# Side-chain preferences at the RPABC3 interface

The target was RPABC3 from the grass family (Poaceae), a subunit shared by DNA-directed RNA polymerases I, II and III. The site comprised several of its β-strands and adjoining loops, against which lay a 67-residue minibinder. All structures and effects described here came from computational prediction, not measurement.

Target sequence: MAEHLFKDKFKVTRLDPDGKKFDKVTRIEATSENEMYMQLDVATEVYAMKLGDTFNMVLALTLNLDGSTDAGYYTQAGRKTLADDYDYIMHGKLYKISEDSTKDSNGNSSTKVEIYASFGGLLMILRGDPSCAAGFQLDQRLFLLIKKP

Starting binder sequence: MRYFMILFIYKVAGGRIFPDEDLVEVFETVDLEAFERKVARARRRGEDYVRKNPGYRYILDTAEEPN

Folding the sequences together gives this model.
């Protein structure tokens, strides 16, 4: 099924890495076994996230299981959607894609891509191998979906 | 002093969904009076939304930090 732009399983490694600012929102830092790195602002008052928690994360263009255009949150009440399989969902926009190149001690180049999204001002950074950016486009609207196993 | 506000409105039943960025609002300013007005408006917006939309709740959070 080609409906997911991105899917991986992450483990929370830090909470509020730049210092605690809000009581009800936490910036999480997490990594995956696929060498992905991410940061995300989470409304932890409504969806708890703690050090060591693992979670599945999906980025998708639509919540519709058939891939059709989503008409928004409430207009699909009662209809089964992708959101039914997840605990925490945000809708937002991808606003920046950048590349970062480094060299290792042997002189080999390593390129990583950073993908930035905003969910009404709650921010995400996703960093990893350039292949993970294959489906992402600037100004693209997307859903972020999270479920703890 | 910088002042920060986050309003988020979410669905309670069936999961916690922020289906559109219009249900999340982030604001920052150094102007205390502008901040107080914004917080008051955000609180009214959250209260009105919850009253009109069964199954929703809101959270309003604020923070401040030295310049």
């Amino acid at each position: 099924m080609a409906e997911h732009l991105f899917k991986d399983k992450f483990k929370v490694t830090r909470l509020d890495p730049d210092g605690k600012k809000f009581d009800k929102v936490t910036r999480i830092e997490a990594t995956s076994e696929n060498e992905m790195y991410m940061q995300l602002d989470v409304a932890t008052e409504v969806y708890a996230m703690k050090l060591g928690d693992t979670f599945n994360m999906v980025l998708a263009l639509t919540l519709n299981l058939d891939g059709s255009t989503d008409a928004g949150y409430y207009t699909q009440a009662g209809r089964k959607t992708l959101a039914d399989d997840y605990d925490y969902i945000m809708h937002g926009k991808l606003y920046k894609i950048s590349e970062d190149s480094t060299k290792d001690s042997n002189g080999n180049s390593s390129t990583k891509v950073e993908i930035y999204a905003s969910f009404g001002g709650l921010l995400m950074i996703l960093r990893g191998d350039p292949s993970c950016a294959a489906g992402f486009q600037l100004d693209q609207r997307l859903f972020l979906l999270i479920k703890k196993p | 002093m910088r002042y920060f506000m986050i309003l988020f409105i979410y669905k309670v039943a069936g999961g916690r969904i922020f289906p559109d960025e219009d249900l999340v609002e982030v604001f920052e300013t150094v102007d205390l009076e502008a901040f107080e007005r914004k917080v008051a408006r955000a609180r009214r917006r959250g209260e009105d939304y919850v009253r009109k939309n069964p199954g929703y709740r809101y959270i309003l959070d604020t923070a401040e930090e030295p310049n």

In the starting model, binder strand 2 paired with the target backbone along D87–H91. Strands 1 and 3 covered a largely nonpolar surface including target F22, V25, A43 and L122, while strand 4 met the target's K21–K24 loop. Each variant was made from, and compared with, the best design so far. Substitutions always refer to the binder.

## The K21–K24 loop and the face of the binder sheet

The D61G variant underperformed the starting design in predicted binding. On strand 4, binder D61 had rested against target F22, D23 and K24 and hydrogen-bonded to the backbone of the latter two, whereas glycine only grazed the loop. Those bonds probably outweighed any repulsion between the aspartate and target D23.

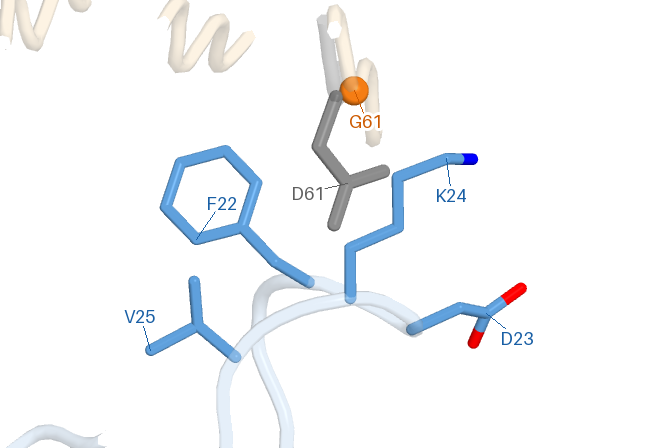
D61G beside target F22, D23, K24 and V25, with the old side chain in gray, the new in orange and target residues in blue. Each close-up shows one of several predicted models, with close polar atoms joined by dashes; the text follows the consensus of the predictions, so the two can differ.

F4I+I6M was predicted to destabilize binding. On strand 1, binder position 4 lost target K21 and position 6 lost target L122. Neighbouring packing also thinned, and a new salt bridge from binder E65 to target K21 apparently did not compensate. Neither substitution could be blamed individually.

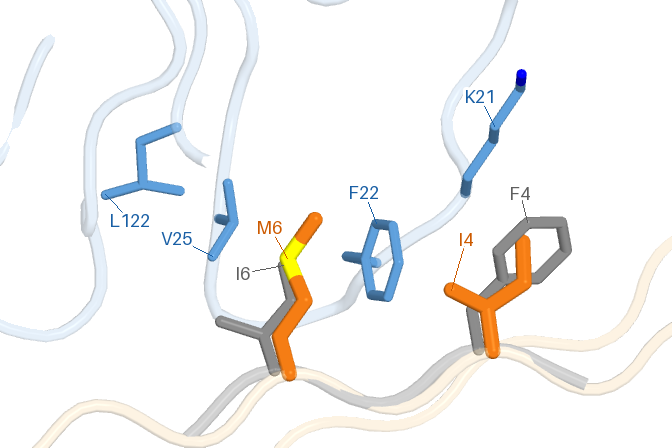
F4I+I6M with target K21, F22, V25 and L122.

No effect on affinity was expected from Y56W, which was not retained. The strand 4 tyrosine had only brushed target Y73, and tryptophan found no steady partner, consistent with a peripheral position.

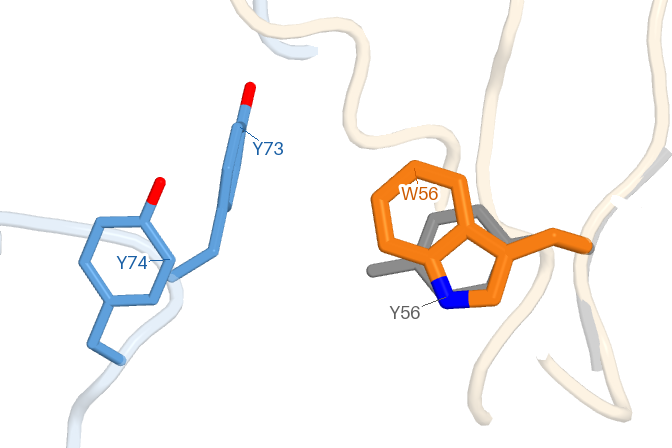
Y56W with target Y73 and Y74.

According to the prediction, F4Y+V26H would weaken binding. Binder Y4 still met target K21 and F22, and H26 on strand 3 still met target G121, but binder V24 lost target L122. Added polarity or bulk at either position may have disturbed the packing.

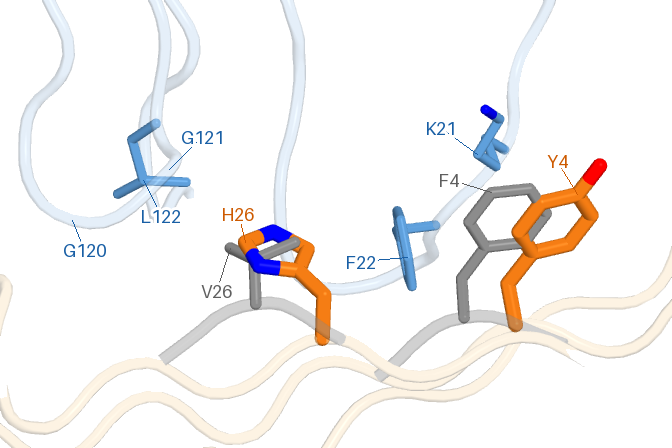
F4Y+V26H with target K21, F22 and G120–L122.

I6V seemed to help modelled binding and was carried forward. Valine, one carbon smaller, kept target F22 and V25 while giving up L122. The lost contact does not explain a gain, although a smaller side chain may have let the sheet settle more comfortably.

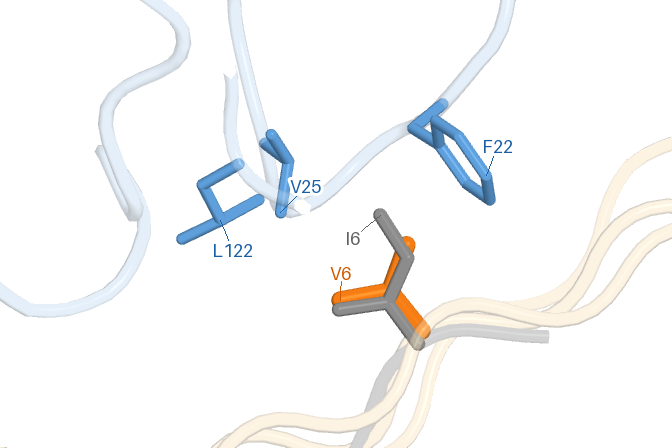
I6V with target F22, V25 and L122.

## The polar flanks and the nonpolar centre

In predicted binding, E21D+D61L fell far short of the best design so far. Binder E21, in the loop after strand 2, had formed a salt bridge with target R141, while binder D61 had held the target's K21–K24 loop. The variant could not be placed reliably, so its contacts were unknown. Shortening one acid and removing the other may have compromised both attachments.

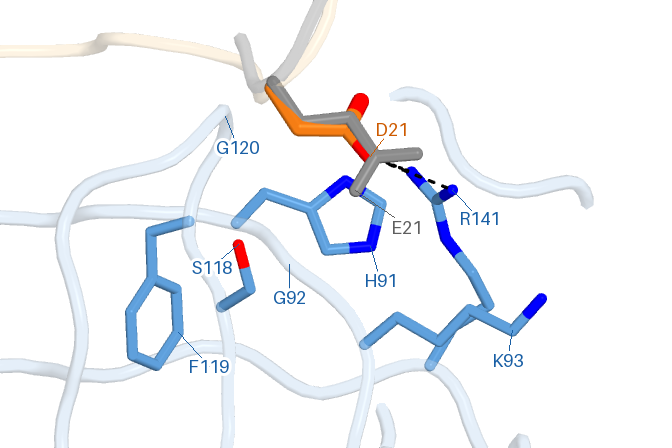
E21D with target H91–K93, S118–G120 and R141.

The computed effect of I17M on affinity was detrimental. In the I6V background, strand 2 was modelled in a shifted register, with binder I17 hydrogen-bonded to the backbone of target D87 and I89 and packed against V46, Y47 and Y88. Methionine lost the Y47 contact and the I89 bond, suggesting that β-branched isoleucine supported the pairing better.

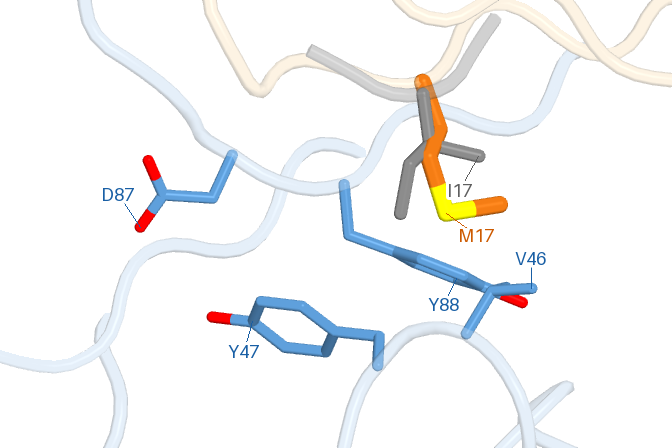
I17M with target V46, Y47, D87 and Y88.

V6I+E21A was judged destabilizing in the modelled complex. Binder I6 regained target L122, while A21 lay against target H91 and F119 without the R141 salt bridge. Because the pair also reversed a favorable substitution, the cost of losing that bridge remained uncertain.

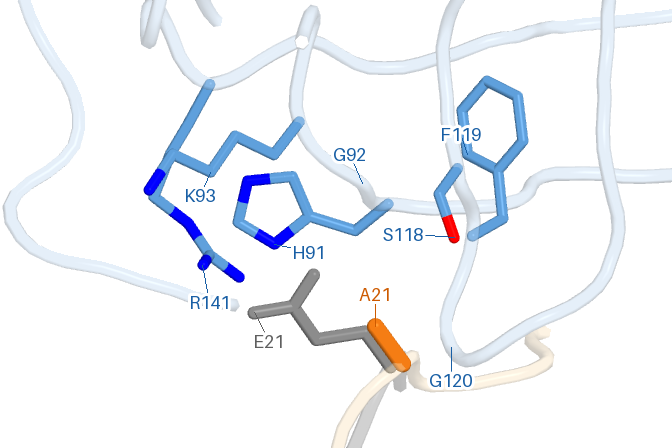
E21A with target H91–K93, S118–G120 and R141.

D61H was predicted to make binding much weaker, and yielded no dependable binding geometry. The bulkier ring probably could not reproduce the aspartate's hydrogen bonds to the backbone of target D23 and K24.

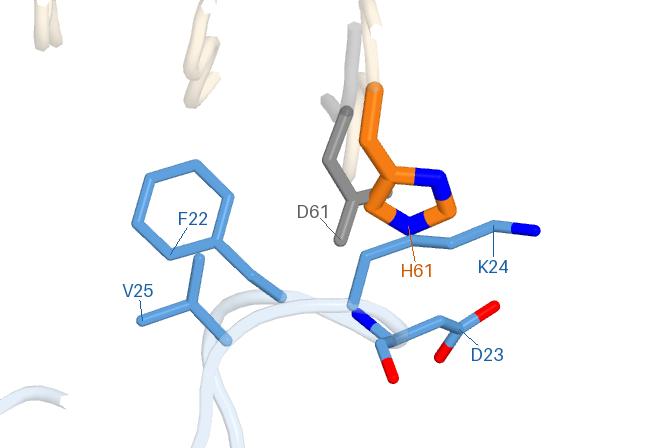
D61H with target F22–V25.

V6F appeared to hurt predicted binding severely. Phenylalanine reached target L122 in addition to F22 and V25, as isoleucine had. Both fared worse than valine, which suggested that space at binder position 6 was limited.

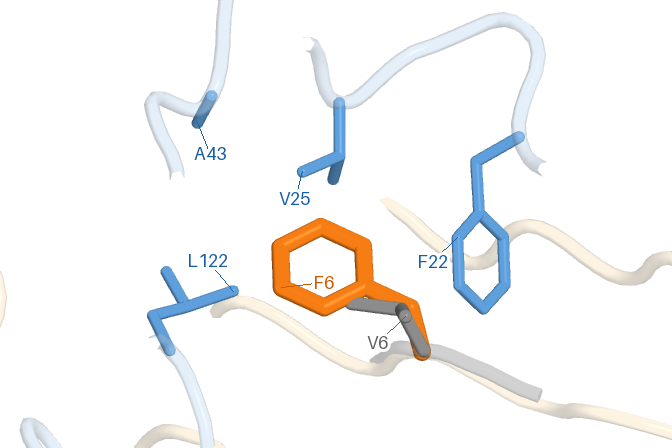
V6F with target F22, V25, A43 and L122.

The F4W+V24L variant underperformed the best design so far in computed binding. Binder W4 retained target K21 and F22, and L24 on strand 3 added target F119 to the existing G120 and L122 contacts. These contacts did not account for the decline.

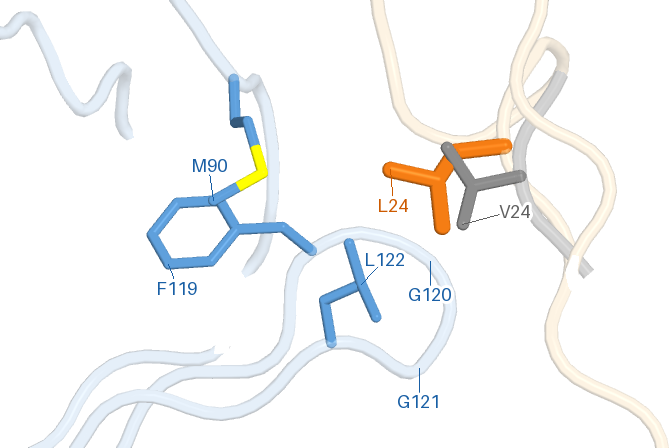
V24L with target M90 and F119–L122.

For D61Y, the predicted verdict was strong destabilization. No trustworthy arrangement replaced the aspartate's hold on the target loop. Together with the glycine and histidine variants, this pointed to a need for a compact hydrogen-bond acceptor.

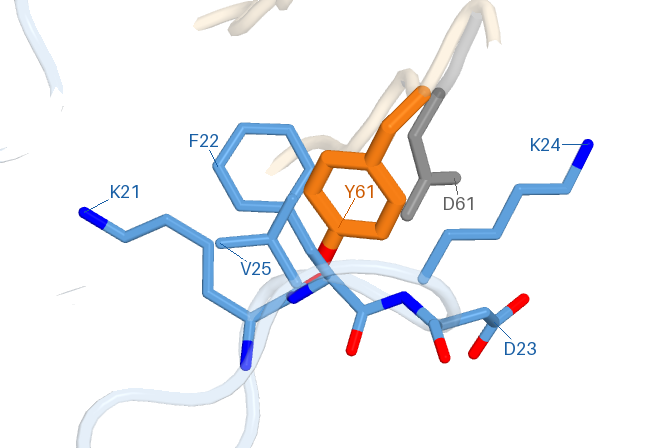
D61Y, laid onto the earlier design's pose, with target K21–V25.

## The paired strand and its surroundings

The expected effect of F8I+R16H on affinity was beneficial, and both substitutions were kept. On strand 1, isoleucine preserved contact with target A43 and L122 but lost Y88. On strand 2, histidine exchanged a salt bridge to target D84 for hydrogen bonds to the backbone of target A83 and Y86, and packed against D84 and I89. Either smaller residue may have fitted better, but their contributions were not separated.

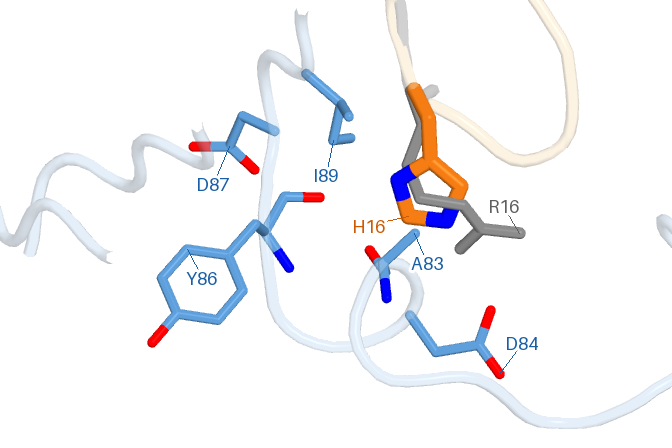
R16H with target A83, D84, Y86, D87 and I89.

On this prediction, F4D+I17L would make binding weaker. Binder D4 gained a salt bridge to target K21, and binder L17 reproduced the isoleucine's packing partners and backbone bonds. The contacts thus offered no clear cause, though lost aromatic surface or lost β-branching could have mattered.

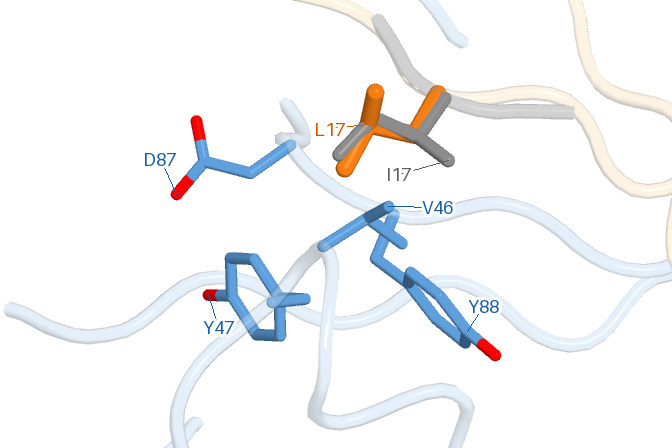
I17L with target V46, Y47, D87 and Y88.

P19I seemed to help greatly in the binding prediction and was carried forward. Like proline, isoleucine packed against target Y88 and M90, but it also formed backbone hydrogen bonds with target I89 and H91. Proline lacks an amide hydrogen, so replacing it probably allowed strand 2 to extend its pairing with the target.

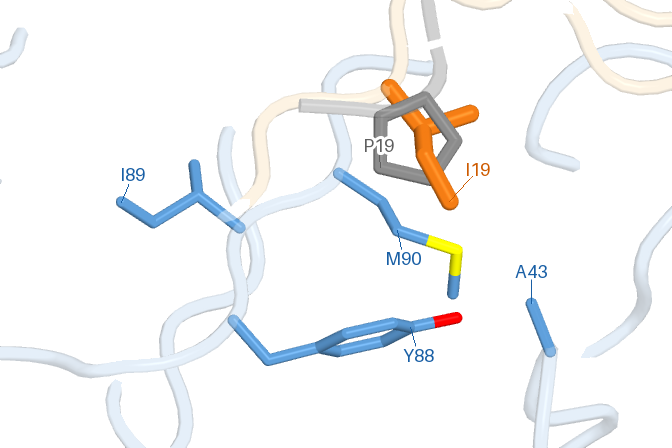
P19I with target A43, Y88, I89 and M90.

Predicted binding of E21G paralleled that of the best design so far, which stayed unchanged. Glycine kept the backbone bond to target H91 but lost the G92 and F119 contacts and the R141 salt bridge. Binder D22 took over that bridge, perhaps offsetting the loss.

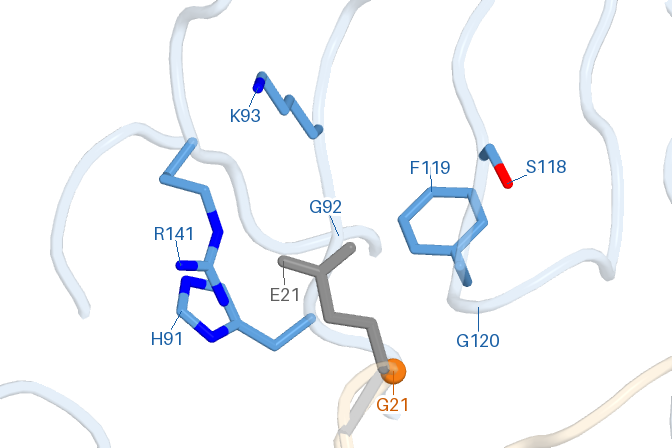
E21G with target H91–K93, S118–G120 and R141.

Y10L was computed to be neutral for binding and was not adopted. Both side chains lay against target V46 from strand 1, suggesting that a nonpolar contact sufficed. Additional contacts, from binder H16 to target A83 and binder I59 to target V46, brought no evident benefit.

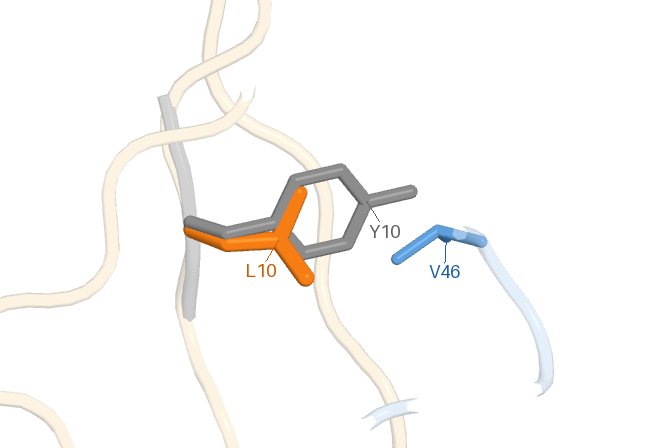
Y10L with target V46.

No change in affinity was expected from V26I+E65L, and the pair was not kept. Binder position 26 remained against target G121, while position 65 on strand 4 only skimmed target K21 before and after the substitution.

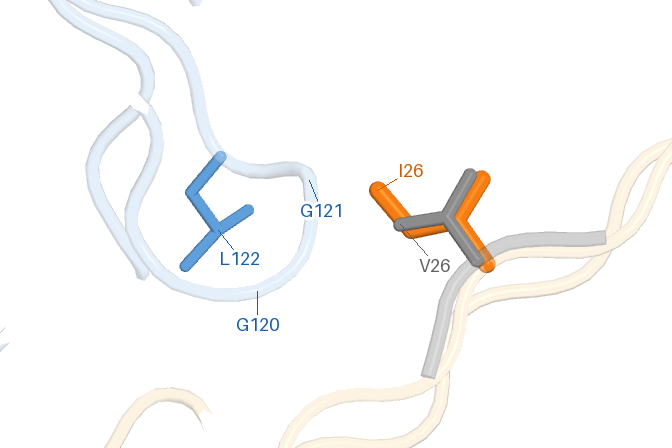
V26I with target G120, G121 and L122.

## The interface as a whole

The best design overall carried I6V+F8I+R16H+P19I. Its predicted binding was far better than that of the starting design, and its interface was modelled with confidence.

Final binder sequence: MRYFMVLIIYKVAGGHIFIDEDLVEVFETVDLEAFERKVARARRRGEDYVRKNPGYRYILDTAEEPN

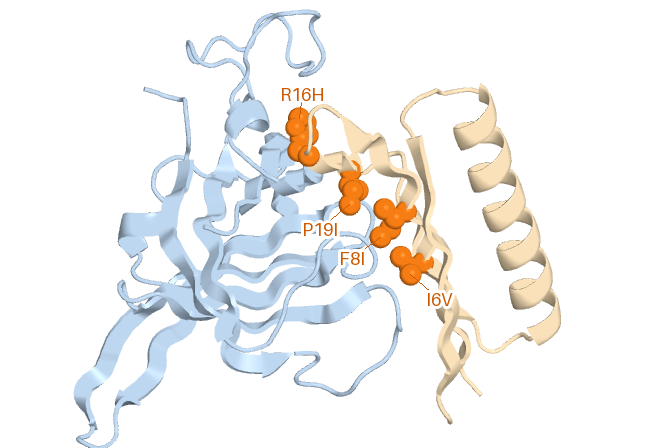
The final complex, with the target in pale blue, the binder in pale orange and side chains that differ from the start as orange spheres.

The predictions favored a binder strand that paired with target D87, I89 and H91, with isoleucine at binder positions 17 and 19 covering target V46, Y88 and M90. Methionine at 17 and especially proline at 19 were less suitable. On binder strand 1, they favored a small valine at position 6 against target F22 and V25, and no variant that replaced binder F4 improved on it, although each carried a second substitution. Binder I8 and H16 were favored as a pair.

At the target's K21–K24 loop, the preferred residue at binder position 61 was aspartate, whose side chain could hydrogen-bond to the backbone. Binder positions 10, 21, 26, 56 and 65 tolerated at least one alternative, although the tolerance at 21 may have depended on a neighbouring acid reaching target R141. The clearest features to avoid, on these predictions, were bulky replacements for binder D61, phenylalanine at position 6 and proline within the pairing strand.